Designing a nanobody against a DUF7674 domain-containing protein

The target is a DUF7674 domain-containing protein from Bacillales, and the sequence used here may be just one domain of it.

Target sequence: MEYNDLVQTLLVEIPELNPVYEEEIEWLKEDLPHVIFGIVFNPYLIEILNLHDQEKKLKAIFIFLEKMAMSSDEKVKEVLVTTILESLITERNIIVKAKHYMGSVTKKLCEQLEIAYGY

The binder is a nanobody (VHH) of 120 residues, whose framework carries the loops CDR1, CDR2 and CDR3.

Starting design: EVQLVESGGGVVQPGGSLRLSCAASGFTFRFRSAYWYRQAAGIERELIAAIRGDGSTSYVDSVKGRFTISRDNSENTMYLQMNSLRAEDTGLYYCATISVDYTGDIVQYWGQGTLVTVSS

Folding the sequences together gives this model.
Amino acid sequence: MEYNDLVQTLLVEIPELNPVYEEEIEWLKEDLPHVIFGIVFNPYLIEILNLHDQEKKLKAIFIFLEKMAMSSDEKVKEVLVTTILESLITERNIIVKAKHYMGSVTKKLCEQLEIAYGY
Amino acid sequence: EVQLVESGGGVVQPGGSLRLSCAASGFTFRFRSAYWYRQAAGIERELIAAIRGDGSTSYVDSVKGRFTISRDNSENTMYLQMNSLRAEDTGLYYCATISVDYTGDIVQYWGQGTLVTVSS
Repeated sequence: MEYNDLVQTLLVEIPELNPVYEEEIEWLKEDLPHVIFGIVFNPYLIEILNLHDQEKKLKAIFIFLEKMAMSSDEKVKEVLVTTILESLITERNIIVKAKHYMGSVTKKLCEQLEIAYGY
Repeated sequence: EVQLVESGGGVVQPGGSLRLSCAASGFTFRFRSAYWYRQAAGIERELIAAIRGDGSTSYVDSVKGRFTISRDNSENTMYLQMNSLRAEDTGLYYCATISVDYTGDIVQYWGQGTLVTVSS
């Protein structure tokens, strides 16, 4: 999983994001993974975490996040940490549920991030 | 290399306002996360505000409604607008960023801090 392909990989894995992505990219000047994950993916993930009976979606999403965590591309890991996980740890009402679905590498990075924040 | 330089600290009366700046070099704030921390005497640094790559913000409860974090990508600078200042806001204010190094570990970069004193 490489940084330059990260947005395309996201849209292939979660095709229901395509309509939102197409709306957002129309006014954006740049198609950077940090921006797309922040604007398109994060609201979707937070919404799913607040809903009941989304176990299949959450499992698939967190498998995708674990692939990001295991990437040899440090920029992919940076998107996971500085965009996705940072958003999750500040959402106090969903962080416990989110950790339930995290793979081991994602959870390790999340815990390191919480320590850096002083939790 | 990443360098962060804070400015704008000073002495202010309770109820007053200050605007802190954090100028960055060695990386671009554009679409990156950045943070303000503060440290009162004898206390550990605490995170008080964050701005993410997508522009979203978060604050600790003690500063919500009084402090506003923002950035200007054209100047590669982050700001903290502090209003309705209180004596307990006195401390050394740091800007910070987090990255992941080539080993996969989280690394924090810090400025040297700018002192804010709220005295009655």

The site on the target is mostly helical. It includes a stretch from K77 to T90, another from V105 to Y119, and a patch around E30, L32 and H34. Residues are numbered sequentially along each chain, without an antibody numbering scheme, and all mutations are in the binder. Every structure and outcome described here comes from computation rather than experiment.

1. Q: The starting design has no reliable placement on the target, so its CDR3 residue S99 has no contacts to describe. What does S99->F do?

A: It brings a large predicted gain and becomes the best design so far. The nanobody now takes a defined position, although F99 only grazes target E78. That contact hardly explains the gain; the phenyl ring may instead help to shape CDR3.

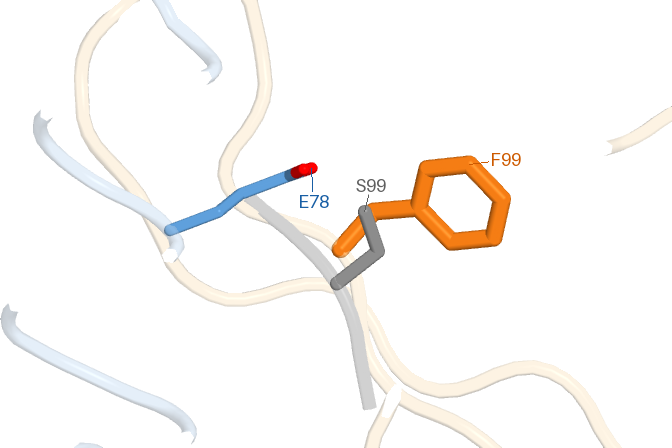
Close-up of S99->F near target E78, with the old side chain in gray, the new one in orange and target residues in blue. In every panel, a dashed line is a polar contact in that particular model; the text follows the consensus of the predictions, so the two can differ.

2. Q: Binder F99 lies just within reach of target E78. What happens when F99->Y adds a hydroxyl to the ring?

A: The design ranks worse, and F99 stays. Tyrosine makes the same faint contact with target E78, so the contacts give no explanation. Since serine also fares poorly, this position may prefer a wholly nonpolar side chain.

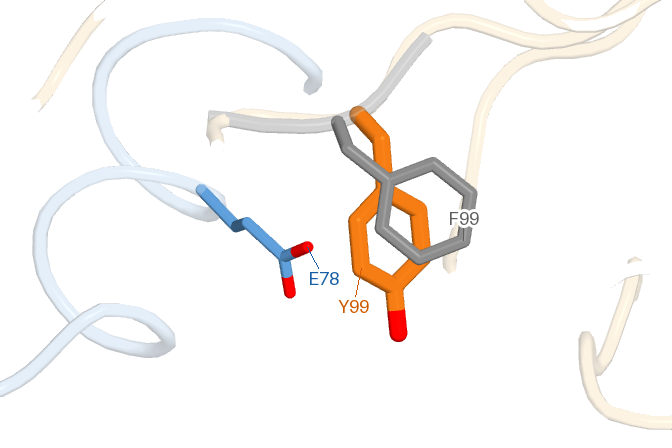
Close-up of F99->Y with target E78.

3. Q: T103 in CDR3 has no consistent partner on the target. How does the design respond to T103->D, which adds a negative charge?

A: The mutation is predicted to be harmless, with about the same rank, and is not kept. D103 finds no consistent partner either, which probably explains the tolerance. Binder I106 loses its packing against target L109 at no evident cost.

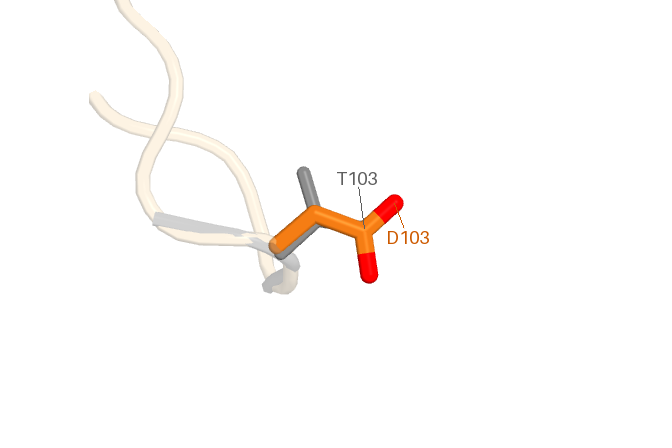
Close-up of T103->D, with no target residue near enough to be drawn.

4. Q: This round combines F31->N, Y102->L, D105->E and Q108->V. In CDR1, F31 rests against target L32 and H34. In CDR3, the backbone of Y102 hydrogen-bonds to target E74, D105 forms a salt bridge with target K108 and a hydrogen bond to Q112, and binder Q108 lies against target A116. How does the set fare?

A: It ranks about the same and is not carried forward. N31 and E105 preserve the old contacts, while L102 and V108 only brush their partners and binder I98 comes away from target T82. The weakened contacts may be dispensable, though opposing effects could also cancel.

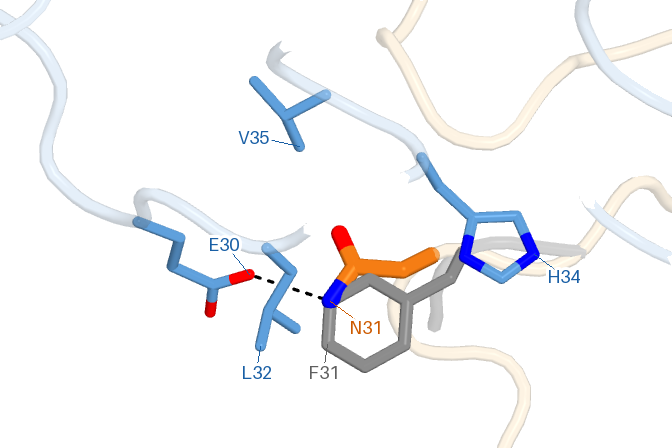
Close-up of F31->N with target E30, L32, H34 and V35.

5. Q: S33 in CDR1 sits against target T82 and hydrogen-bonds to its backbone and to target E86. What follows from S33->T?

A: A predicted loss, so serine stays. Threonine keeps the hydrogen bonds but leans on target E86 instead of T82, and binder D105 loses its salt bridge with target K108. The extra methyl group may crowd a snug spot and shift the nanobody.

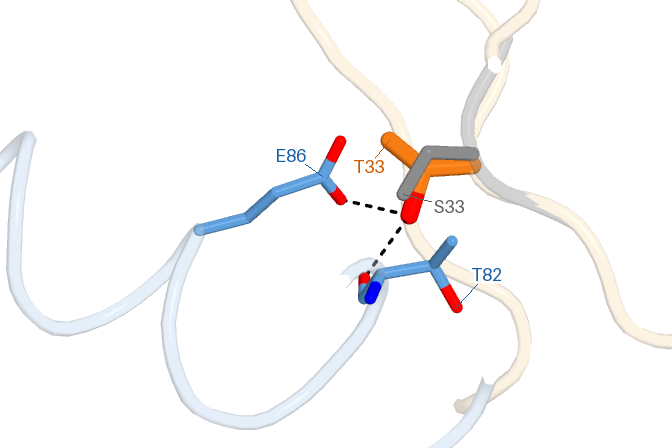
Close-up of S33->T with target T82 and E86.

6. Q: R52 in CDR2 lies against target E86. What is the effect of R52->N?

A: It is expected to reduce affinity sharply and is discarded. The nanobody can no longer be placed with confidence. Asparagine is short and neutral, so it probably lacks the reach and positive charge that suit this acidic neighbor.

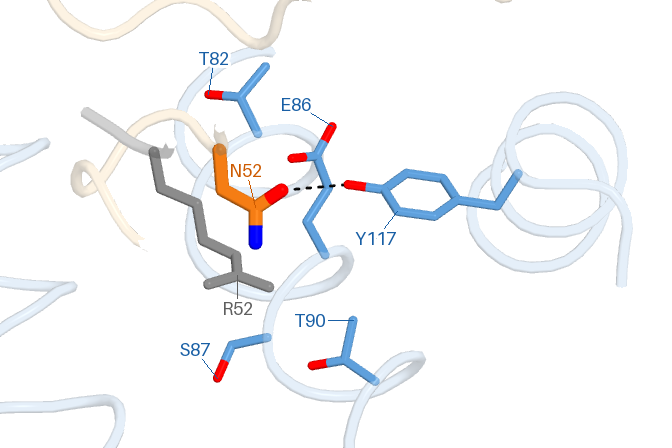
Close-up of R52->N with target T82, E86, S87, T90 and Y117.

7. Q: Binder F31 contacts target L32 and H34, while binder F99 and D101 graze target E78 and E74, respectively. Binder V100 nestles among target K77, E78 and V81, with a backbone hydrogen bond to E78. What comes of F31->Y, F99->S, V100->D and D101->E together?

A: The design ranks far worse and is dropped. No reliable binding geometry remains. Undoing the mutation from round 1 is a likely cause, as is putting an aspartate beside acidic target E78, but this round cannot separate the effects.

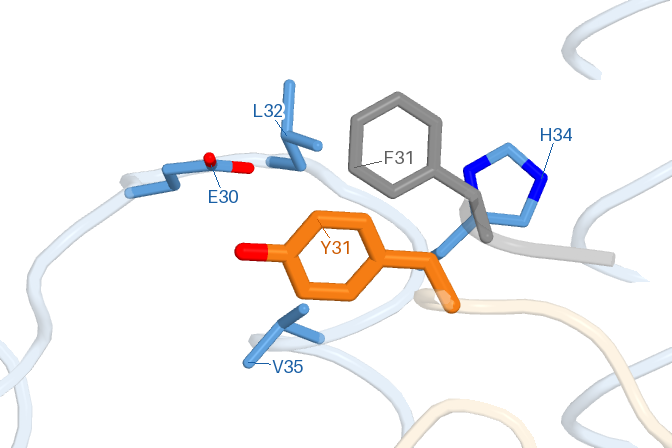
Close-up of F31->Y with target E30, L32, H34 and V35.

8. Q: Binder D101 makes only light contact with target E74. What does D101->E do alone?

A: The rank is essentially unchanged, and D101 stays. E101 skims target E74 and K77. The backbone of binder Y102 gains a hydrogen bond to target K77, while binder D105 loses its bond to target Q112, perhaps an even trade. This mutation alone is therefore unlikely to explain round 7.

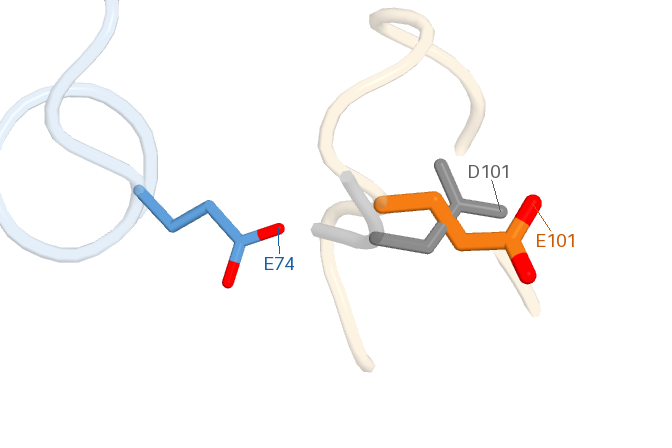
Close-up of D101->E with target E74.

9. Q: G104 in CDR3 is in marginal contact with target K77, L109 and Q112. What happens when G104->N gives it a side chain?

A: The mutation is predicted to be helpful and joins the best design so far. N104 hydrogen-bonds to target K77, rests against V105 and bonds through its backbone to Q112. Farther away, binder A50 meets target Y117, and binder R52 gains a hydrogen bond to the backbone of target E86 and contact with S87. Binder S33 loses its bond to the target T82 backbone, and binder I98 and V100 stop packing against target T82 and K77, respectively. Asparagine seems to fill an unused, partly polar space and reseat the nanobody.

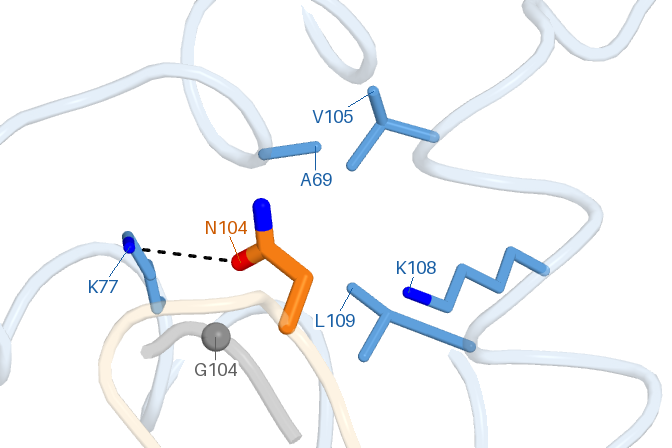
Close-up of G104->N with target A69, K77, V105, K108 and L109.

10. Q: G53 in CDR2 shares a backbone-to-backbone hydrogen bond with target T82. What happens when G53->R gives it a side chain?

A: The result is a large predicted loss, and glycine stays. R53 lies against target H34 and bonds to its backbone, and binder R32 gains contact with target E78. However, the bond to target T82 disappears, binder S33 and Y35 lose packing against target T82 and E86, and binder R52 loses its bond to the E86 backbone. A bulky side chain probably pries the loops away from this helix.

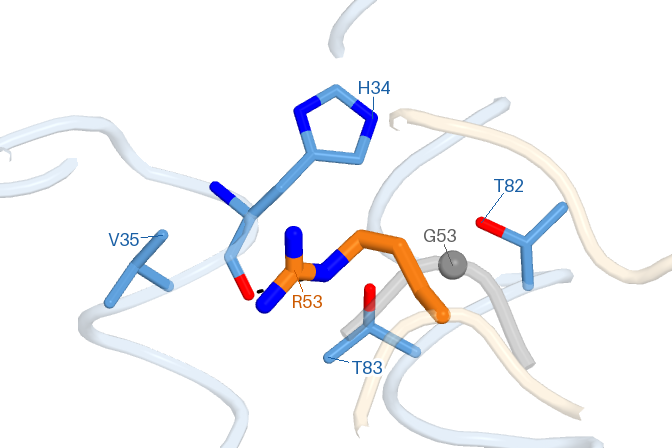
Close-up of G53->R with target H34, V35, T82 and T83.

11. Q: Binder R30 forms a salt bridge with target E30, and binder Y35 hydrogen-bonds to target E86 while lying against it and Y117. Binder D54 contacts target G38 and T83. Binder I106 sits among target L109, Q112 and L113, with a backbone hydrogen bond to Q112. How do R30->Y, Y35->F, D54->T and I106->M fare together?

A: They rank far worse, and none is kept. Y30 has no lasting contact, F35 retains only target Y117, and T54 only target T83. M106 keeps the old contacts and adds target V81, and the backbone of binder G53 gains a bond to target E86. Binder S33 and R52 lose packing against target T82 and S87, and binder N104 loses its backbone bond to target Q112. The missing polar interactions plausibly outweigh the additions, though no single mutation can be blamed.

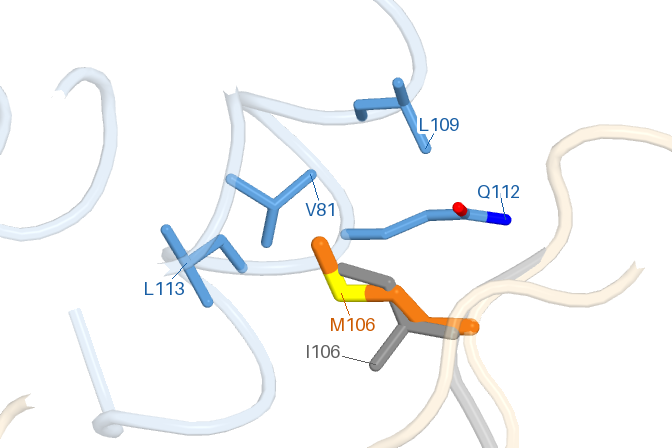
Close-up of I106->M with target V81, L109, Q112 and L113.

12. Q: Binder F31 contacts target L32 and H34, binder G53 bonds to the target T82 backbone, and binder D54 and I106 sit as they did before round 11. What results from F31->K, G53->T, D54->N and I106->W?

A: The combination is predicted to be very harmful and is set aside. The model no longer settles on a placement. Crowding at position 53 would agree with round 10, and tryptophan may be too large at 106, but neither is tested alone.

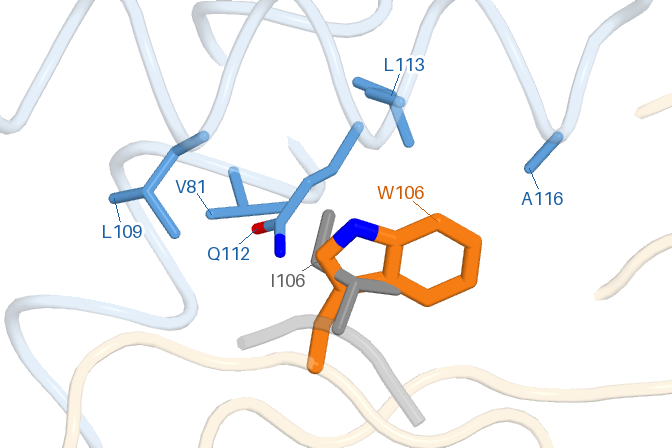
Close-up of I106->W with target V81, L109, Q112, L113 and A116.

13. Q: S58 in CDR2 only just reaches target T90 and Y117. What does S58->H change?

A: It is expected to enhance affinity, and H58 enters the best design so far. Histidine packs against both target residues. Its ring probably spans a gap that serine leaves open and suits the aromatic surface of Y117.

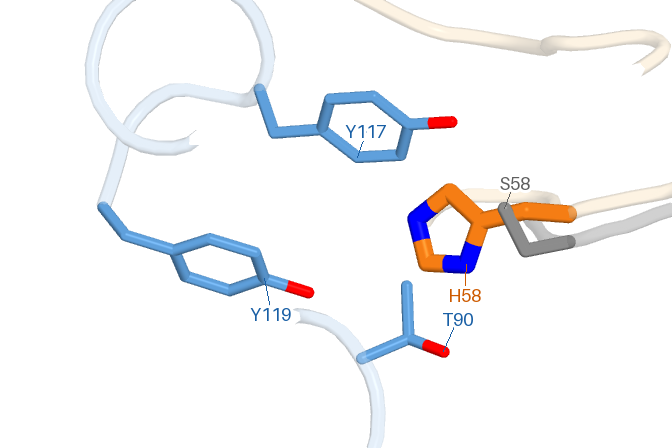
Close-up of S58->H with target T90, Y117 and Y119.

14. Q: Binder R52 now lies along target E86 and S87, hydrogen-bonding to the E86 backbone and to T90. How does R52->Y compare?

A: It ranks far worse, so arginine stays. Tyrosine touches target E86 and Y117 but makes none of those hydrogen bonds, and binder A50 loses contact with target Y117. Together with round 6, this suggests that size alone is insufficient: the position favors a long, positively charged hydrogen-bond donor.

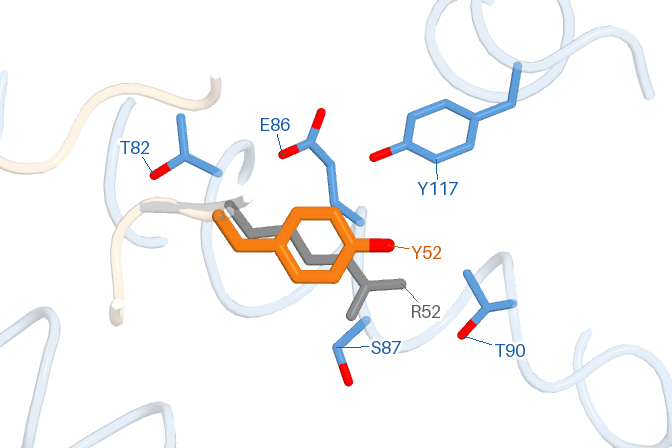
Close-up of R52->Y with target T82, E86, S87, T90 and Y117.

15. Q: Binder F31 contacts target L32 and H34, and its backbone now bonds to T82. Binder I98 brushes target V81, E86 and L113, binder D101 grazes target K77, and the backbone of binder T103 bonds to target K108. What comes of F31->G, I98->P, D101->T and T103->D?

A: The set gives a predicted gain, and all four mutations are kept. G31 gives up the ring's packing but hydrogen-bonds through its backbone to target H34 and T82, and binder S33 regains its bond to the T82 backbone. P98 only brushes target E86, while T101 and D103 keep the earlier contacts. Glycine may let CDR1 settle closer, and proline may stiffen CDR3, but the credit belongs to the group.

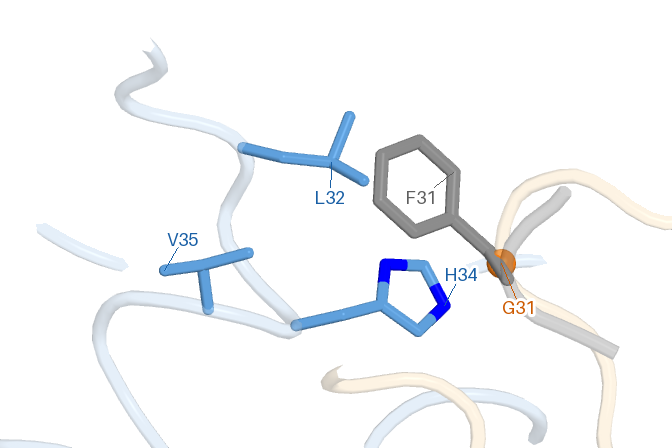
Close-up of F31->G with target L32, H34 and V35.

16. Q: P98, near the start of CDR3, has only a glancing contact with target E86. What does P98->G do?

A: It causes a large predicted loss, and proline stays. The nanobody has no dependable position on the target, which losing so faint a contact cannot explain. Isoleucine and proline both restrict the backbone more than glycine does, so the loop may become too flexible.

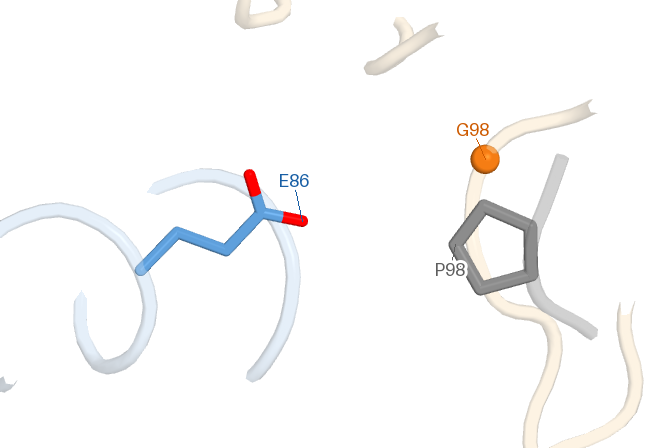
Close-up of P98->G with target E86.

The best design overall comes from round 15 and carries F31->G, S58->H, I98->P, S99->F, D101->T, T103->D and G104->N. It ranks far better than the start, and its interface is predicted with confidence.

Final design: EVQLVESGGGVVQPGGSLRLSCAASGFTFRGRSAYWYRQAAGIERELIAAIRGDGSTHYVDSVKGRFTISRDNSENTMYLQMNSLRAEDTGLYYCATPFVTYDNDIVQYWGQGTLVTVSS

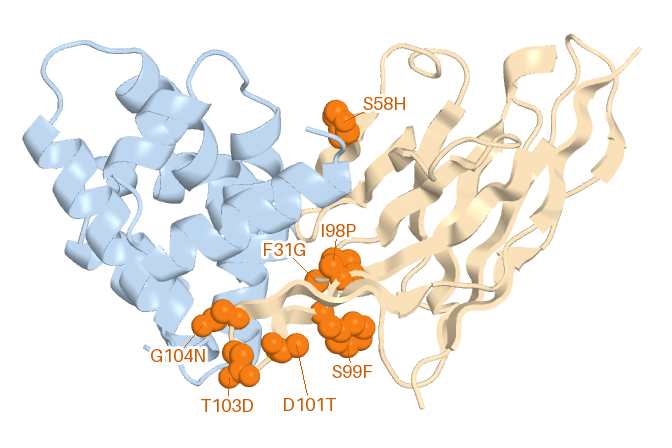
The whole final complex, with the target in pale blue, the binder in pale orange and the side chains that differ from the start as orange spheres.

What does this target want from a binder? Along target T82 to T90, the predictions favor a close, hydrogen-bonded fit, with a small serine at binder position 33, arginine at 52 and glycine at 53. Binder Y35 bonds to target E86, binder D54 sits against target T83, and binder R30 and R32 pair with target E30 and E78, although their separate contributions are untested. Near target Y117, histidine is favored over serine at binder position 58, while framework residues L47 and Y37 meet target Y117 and the A116 backbone.

In CDR3, the predictions favor a restrained backbone at 98, phenylalanine at 99 and a polar asparagine at 104. The modelled interface also uses nonpolar V100 against target V81, an acidic residue at 105 against target K108, and nonpolar I106 against target L109 and L113. Binder positions 31, 101 and 103 appear more tolerant. The predictions argue against adding bulk at 33 or 53, replacing the arginine at 52, putting glycine at 98, or using serine or tyrosine at 99.